The target was the FeS cluster biogenesis domain-containing protein from Enterococcus.

Target sequence: MKLSLTKEAQEKINGIRQAGDRIVLDFEDAIGPFVESGASCQLYPNFRVLFVPKEFPEAELVDYDDHLTTELGTVYVKSTSERYLDQETRLSVEPTYQRVQLVSDSGVLAANVPMKRIELKEGKTDAQISNRYGSSC

Starting minibinder sequence: SKAEGRRAYRKFQRKMEKAHSYMKRELRRASRRLGDSAAGRRRRKQIKAWARKKRLYLMLKYIEKLRRLRA

Predicted structure:
Amino acid sequence: MKLSLTKEAQEKINGIRQAGDRIVLDFEDAIGPFVESGASCQLYPNFRVLFVPKEFPEAELVDYDDHLTTELGTVYVKSTSERYLDQETRLSVEPTYQRVQLVSDSGVLAANVPMKRIELKEGKTDAQISNRYGSSC
Amino acid sequence: SKAEGRRAYRKFQRKMEKAHSYMKRELRRASRRLGDSAAGRRRRKQIKAWARKKRLYLMLKYIEKLRRLRA
Repeated sequence: MKLSLTKEAQEKINGIRQAGDRIVLDFEDAIGPFVESGASCQLYPNFRVLFVPKEFPEAELVDYDDHLTTELGTVYVKSTSERYLDQETRLSVEPTYQRVQLVSDSGVLAANVPMKRIELKEGKTDAQISNRYGSSC
Repeated sequence: SKAEGRRAYRKFQRKMEKAHSYMKRELRRASRRLGDSAAGRRRRKQIKAWARKKRLYLMLKYIEKLRRLRA
């Protein structure tokens, strides 16, 4: 698939991203090192953009097995999540609430795509510290 | 049309919210009945797995609907 970023989406990303961060388009399927536990799952959208510090080991990103070239460089993706997107998909910002969205010629694929920079404690995520539960919802 | 797309999105969101609310109720019921027992942990894991599969199914149906509306 092809992922493009509007100018407005690039501005949102650059407002949060720090130097050396990898950009991850995460699908919340309870797989991988960024799974959040329990009580907040009802508030999470199905897709997120994560900014992963360069110190986080590349070997821990194996679930993000597809790497897409975009206007801001490589975006890591789970290939299994691509079935919920179109061949040509765009990250954009809607004008009313300034929400980040995934859109295509078919319409709005994901209406609210939150962005979050991953925080590490001693090189590990919260999921890794709590011994990765596999599912938060 | 755009109007049809908006209606499809709202219907999809209502179904997602309903599935999530059902999961939450079933998790509370499992906790009340079984507590922190091994049976309780297994039941809560089953409920979460069911809810995840239901949400994935609803997402796929929504995307298929959008593709039909575009065609």

All structures and effects on binding described here were predicted by computation, and none was measured in a laboratory.

## Step 1: M59F + I63A

Both mutations lay in the binder's second helix, where M59 packed against target F27, F47 and Y84, and I63 against target Y84 and L109. The variant ranked far lower than the starting design, which remained the current lead. It could not be placed on the target with confidence. A rigid phenyl ring may have crowded this hydrophobic patch, or alanine may have left it underfilled.

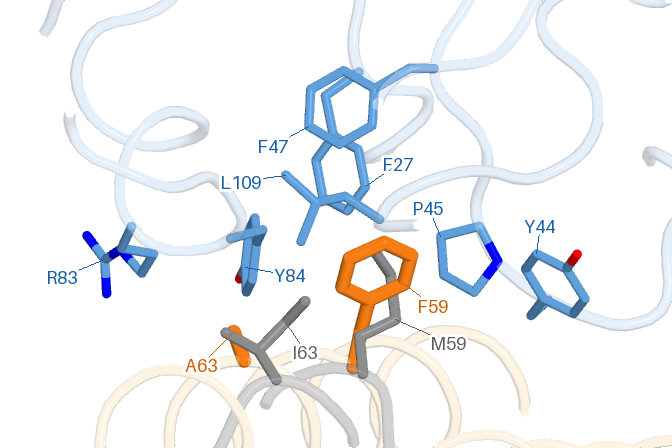
Binder mutations M59F + I63A near target F27, F47, Y84 and L109, with old side chains in gray, new ones in orange and target residues in blue. The close-ups each come from a single predicted structure, whose polar contacts are dashed; the text counts only contacts that most of the models share.

## Step 2: L56H + I63A

I63A was next paired with a mutation of binder L56, which rested on the rings of target F27 and Y84. The pair was predicted to diminish binding greatly, and no reliable binding mode emerged. As the mutation shared with step 1, I63A came under suspicion, although a cost from histidine could not be excluded.

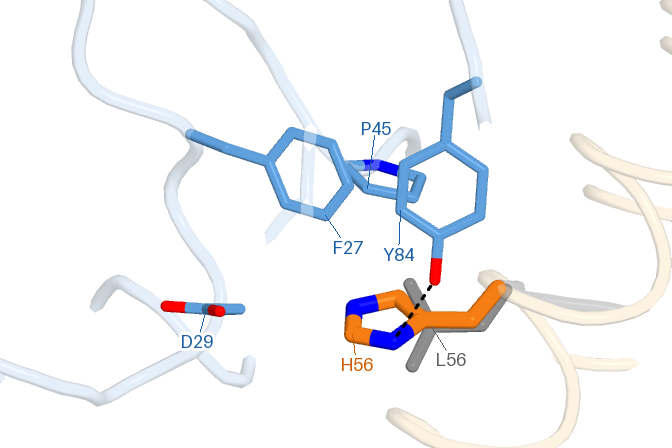
Binder mutation L56H beside target F27, D29, P45 and Y84.

## Step 3: R67A

Binder R67, late in the second helix, formed a salt bridge with target D86 and a hydrogen bond to the backbone of target L85. With alanine there, the design ranked much lower and its placement became uncertain. A methyl group offers neither charge nor a hydrogen bond donor, so the arginine probably served as a polar anchor.

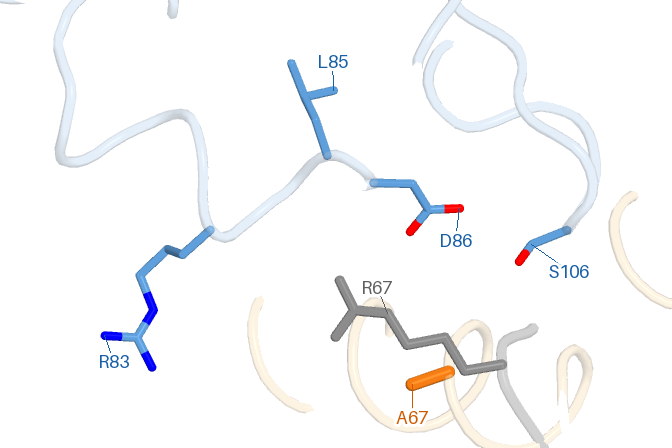
Binder mutation R67A with target R83, L85, D86 and S106.

## Step 4: M23S

In the binder's first helix, M23 only grazed target C41. The serine variant ranked lower and was set aside. S23 made no lasting contact with the target. Methionine's reach may have been useful even at the margin, or serine, a poorer helix former, may have loosened the helix.

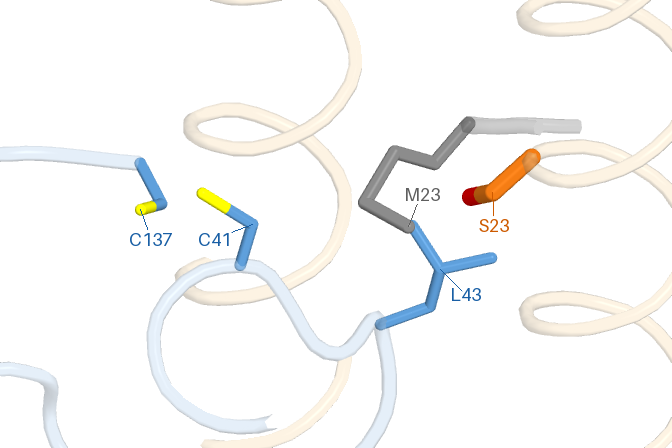
Binder mutation M23S near target C41, L43 and C137.

## Step 5: M16R + I63L

Binder M16, in the first helix, had no consistent partner on the target, whereas I63 lay against target Y84 and L109. Mutating both was predicted to diminish binding sharply, and the complex was left poorly defined. Leucine preserves the size and hydrophobicity of isoleucine, so the cause may have been its different branching, the new charge at position 16, or both.

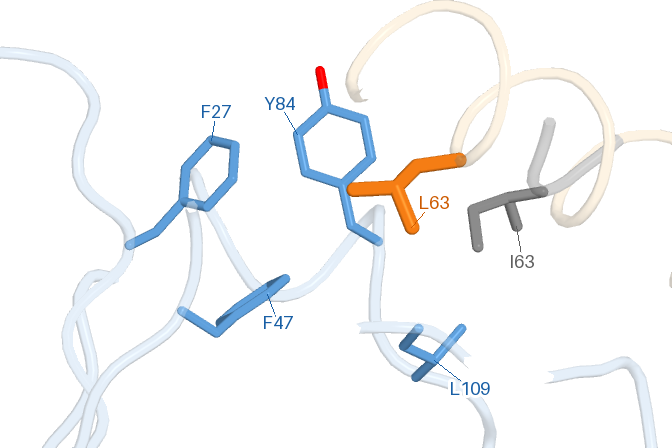
Binder mutation I63L among target F27, F47, Y84 and L109.

## Step 6: K48S

K48, in the binder's second helix, brushed S136 and C137 at the target's C-terminus. Its replacement by serine ranked far lower, with no dependable arrangement of the two chains. Such faint contacts did not explain so large an effect.

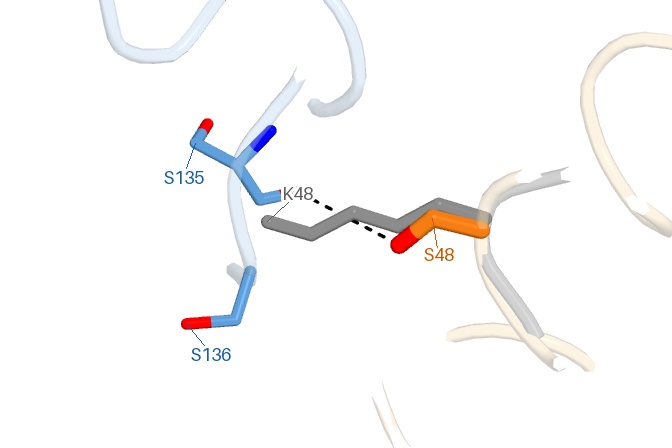
Binder mutation K48S near target S135 and S136.

## Step 7: A49R + M59L

Of these second-helix binder residues, A49 made no persistent target contact, while M59 sat against target F27, F47 and Y84. The pair was predicted to boost binding, and the variant became the current lead.

Binder L59 kept target F27 and Y84 as partners and met P45 in place of F47, while binder R49 found no regular partner. Compact, branched leucine may have suited the aromatic patch better than flexible methionine, but arginine could also have contributed through its charge. Both mutations were carried forward.

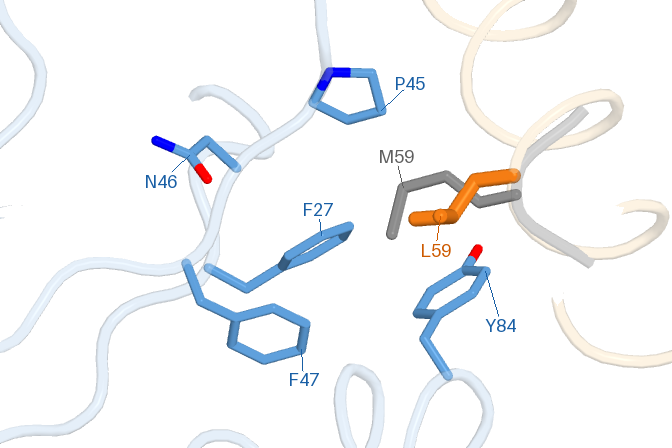
Binder mutation M59L with target F27, P45, F47 and Y84.

## Step 8: L27D + L66V

Binder L27, in the first helix, touched target C137, and binder L66, in the second, leaned on target S106. The double mutant ranked far lower than the current lead and had no trustworthy position on the target. Aspartate put a charge where a nonpolar contact had been, and valine shortened the reach toward S106. Both also favor helices less than leucine does, so either could have been responsible.

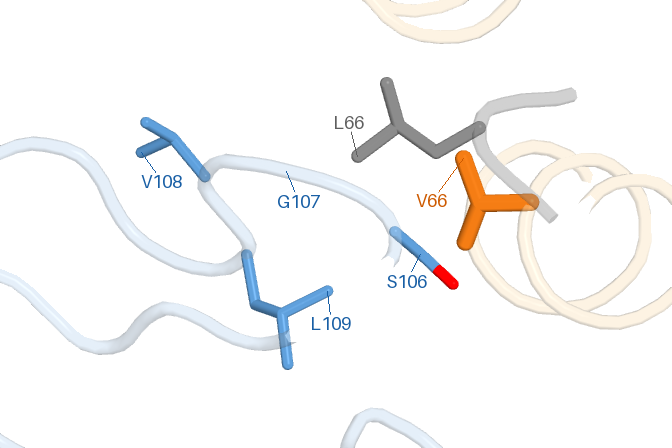
Binder mutation L66V alongside target S106, G107, V108 and L109.

## Step 9: R70Q

Near the binder's C-terminus, R70 lay against target D105 and S106. Glutamine was predicted to diminish binding strongly, and no credible complex was obtained. The arginine had formed a salt bridge with D105 in the starting design, though not in the current lead. Its length and its positive charge near that acidic residue plausibly both mattered.

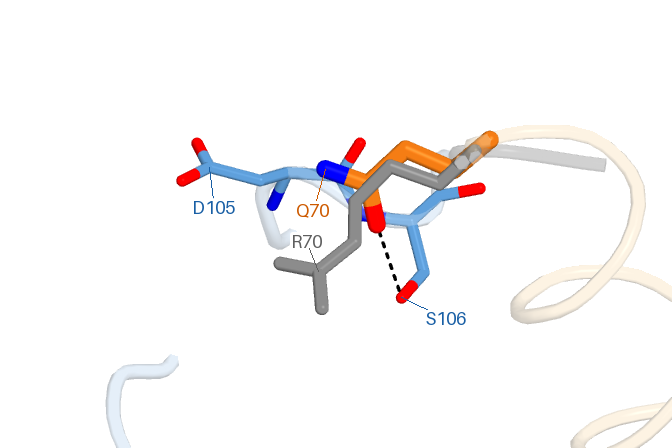
Binder mutation R70Q beside target D105 and S106.

## Step 10: L56D

This step put aspartate in place of binder L56, which still packed against target F27 and Y84. The variant ranked far higher and took over as the current lead.

D56 touched only target F27, and the surrounding interface shifted. Binder R55 gained a hydrogen bond to the backbone of target E28, while binder R52 and M23 settled against target A30 and L43, respectively. Binder Q13, M16 and E17 lost their respective contacts with target Y44, P45 and L43. A carboxylate is an unlikely partner for an aromatic face, so the benefit probably came from this rearrangement, perhaps with aspartate helping to orient the nearby arginines.

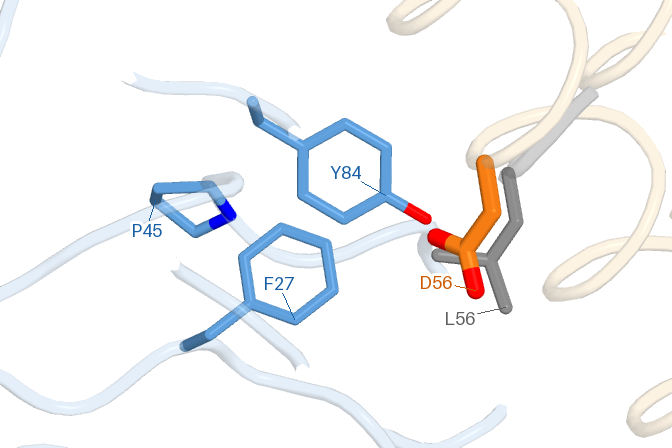
Binder mutation L56D near target F27, P45 and Y84.

## Step 11: Y9M

Early in the binder's first helix, Y9 rested on target A111. Methionine was predicted to boost binding and was adopted into the current lead. M9 retained A111 and also reached target V108. Elsewhere, binder R55 replaced D56 against target F27, and binder L66 lost contact with target G107. A flexible, nonpolar chain may have fitted the small aliphatic side chains of V108 and A111 better than a rigid phenol did.

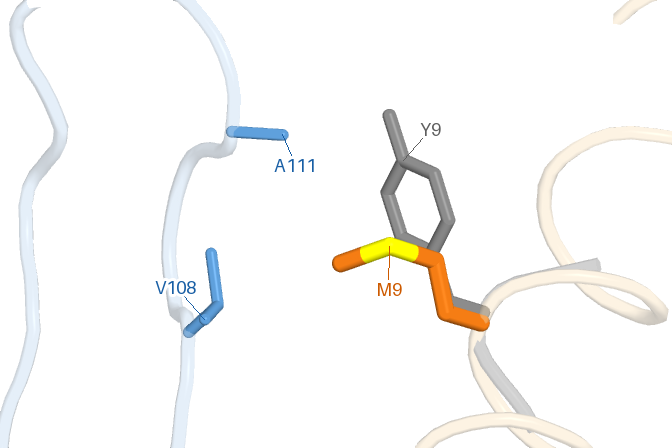
Binder mutation Y9M with target V108 and A111.

## Step 12: I63Q + L66Q

Glutamine replaced both binder I63, which contacted target Y84 and L109, and binder L66, a turn away against target S106. The result ranked much lower, and its binding mode was unresolved. Burying an amide without hydrogen bond partners is costly, which may have applied at position 63. Every variant lacking I63 had fared badly, though each also carried another mutation.

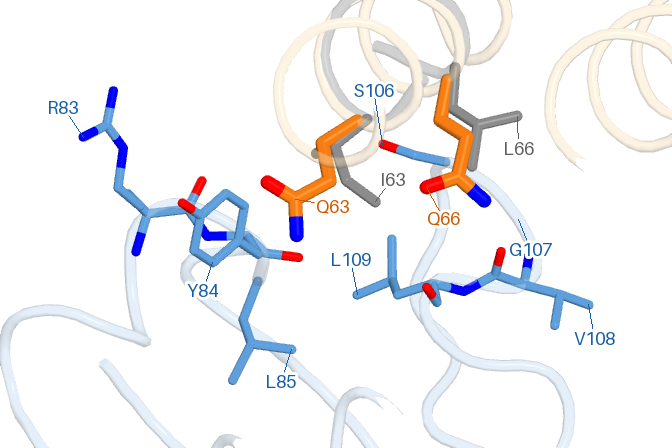
Binder mutations I63Q + L66Q, overlaid on the earlier design's pose, near target Y84, S106 and L109.

## Step 13: F12L + R67A

Binder F12, in the first helix, made only glancing contact with target N46. Binder R67 now donated hydrogen bonds to the backbone of target R83 and L85, besides pairing with D86. Together the mutations were predicted to diminish binding severely, and the binder could not be positioned reliably. Given step 3, loss of the arginine was probably sufficient, leaving the effect of F12L unknown.

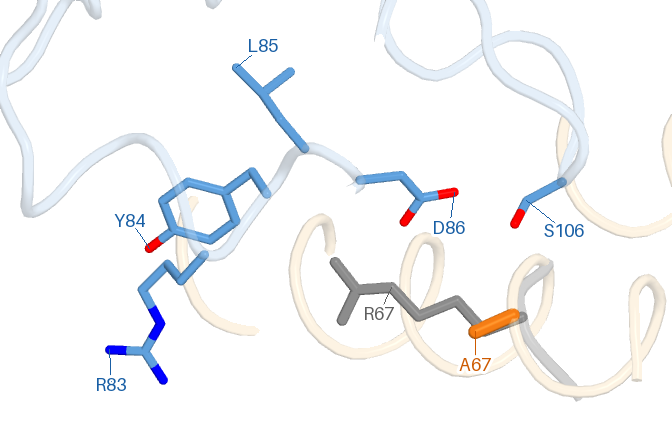
Binder mutation R67A, superimposed on the earlier design's pose, with target R83, L85 and D86.

## Step 14: M16K + Y62W

In the current lead, binder M16 packed against target L43 and Y44, and binder Y62 formed a hydrogen bond to the backbone of target V108, in a strand. This variant ranked far lower and yielded no convincing complex. Lysine brought a charge to a hydrophobic contact, while tryptophan added bulk and removed the tyrosine hydroxyl. Either change could have disrupted the fit.

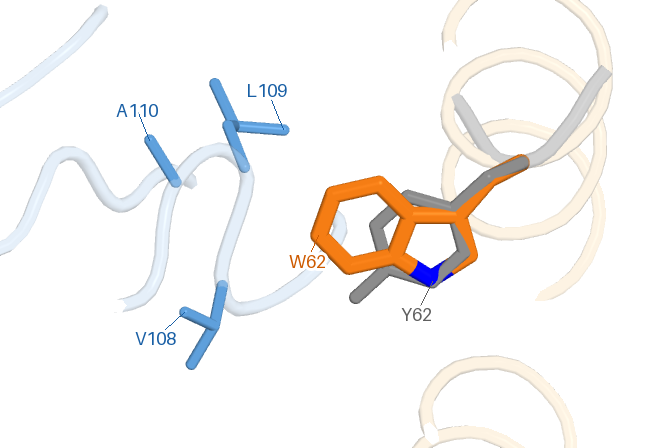
Binder mutation Y62W, overlaid on the earlier design's pose, beside target V108, L109 and A110.

## Step 15: A51F + L60V

In the binder's second helix, A51 lightly touched target L43, and L60 lay on target Y84. The combination was predicted to diminish binding greatly.

Binder F51 reached target C41, and V60 still met Y84. However, target L43 lost binder M16 and R55 as partners while gaining E17, and R55 also left target F27. The added ring may have displaced the target loop bearing L43, although the shorter valine could have shared the blame.

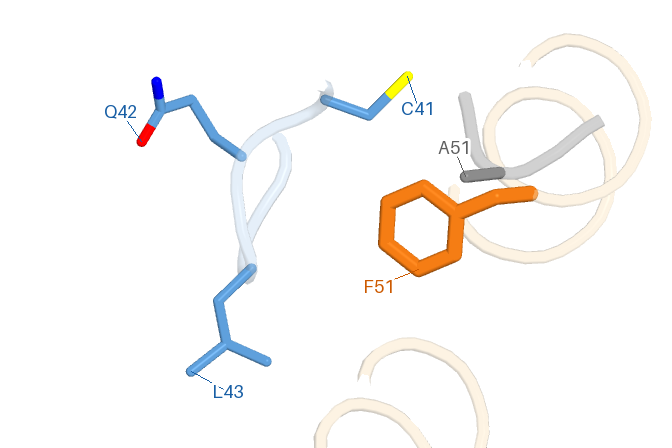
Binder mutation A51F next to target C41, Q42 and L43.

## Step 16: R55K

Binder R55 packed against target F27 and L43 and formed hydrogen bonds with target N46 and the backbone of E28. With lysine in its place the design ranked lower, so the current lead was kept.

K55 instead bonded to the backbone of target Q42 and L43 and lay against L43 and P45. In the binder's first helix, H20 and M23 let go of target C41, M16 traded target L43 for P45, and Q13 and E17 regained contacts lost in step 10. Since the charge was conserved, arginine's advantage probably lay in its broad guanidinium group, which can bridge separate acceptors.

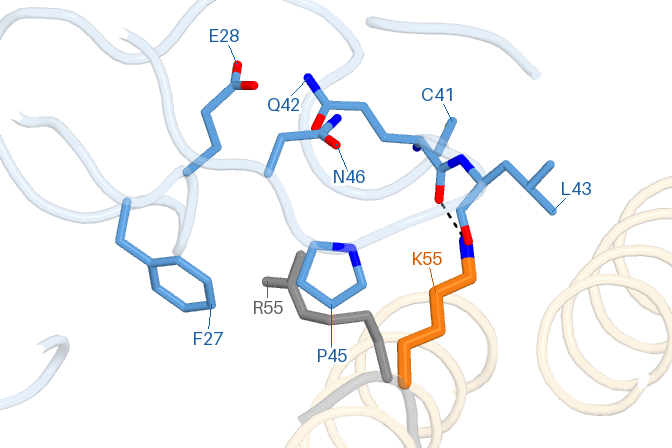
Binder mutation R55K among target F27, E28, Q42, L43, P45 and N46.

## The resulting design

The best design overall came from step 11. It carried Y9M + A49R + L56D + M59L, ranked far higher than the start and had a confidently predicted interface.

Final sequence: SKAEGRRAMRKFQRKMEKAHSYMKRELRRASRRLGDSAAGRRRRKQIKRWARKKRDYLLLKYIEKLRRLRA

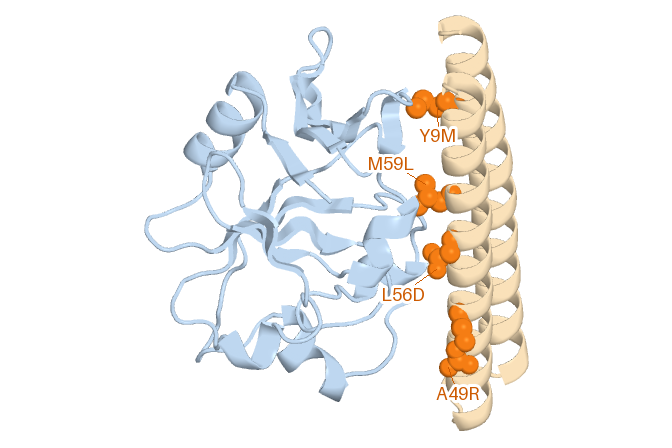
The whole final complex, with the target in pale blue, the binder in pale orange and side chains that differ from the start as orange spheres.

## What the target favored

The predictions favored aliphatic side chains on the second helix against target F27, Y84 and L109, supplied by binder L59, L60 and I63. Around this patch they favored binder arginines, each supported by a single mutation: R55 at target E28 and N46, R67 at target D86 and the adjacent backbone, and R70 at target D105 and S106. Aspartate was preferred to leucine at binder position 56, probably for indirect reasons, and lysine to serine at 48.

On the first helix, the favored design placed M9 against target V108 and A111, while binder M16, H20 and M23 engaged the target stretch from C41 to Y44. Binder Y62 bonded to the backbone of target V108, and binder L66 covered target S106, though neither was tested alone.

The changes to avoid, by these predictions, were replacing those arginines, even with lysine at 55, and trimming M23 or K48 to serine. Less certainly, since the evidence came from paired mutations, the predictions also disfavored replacing I63, placing a charge at binder positions 16 or 27, and adding aromatic bulk at 51, 59 or 62.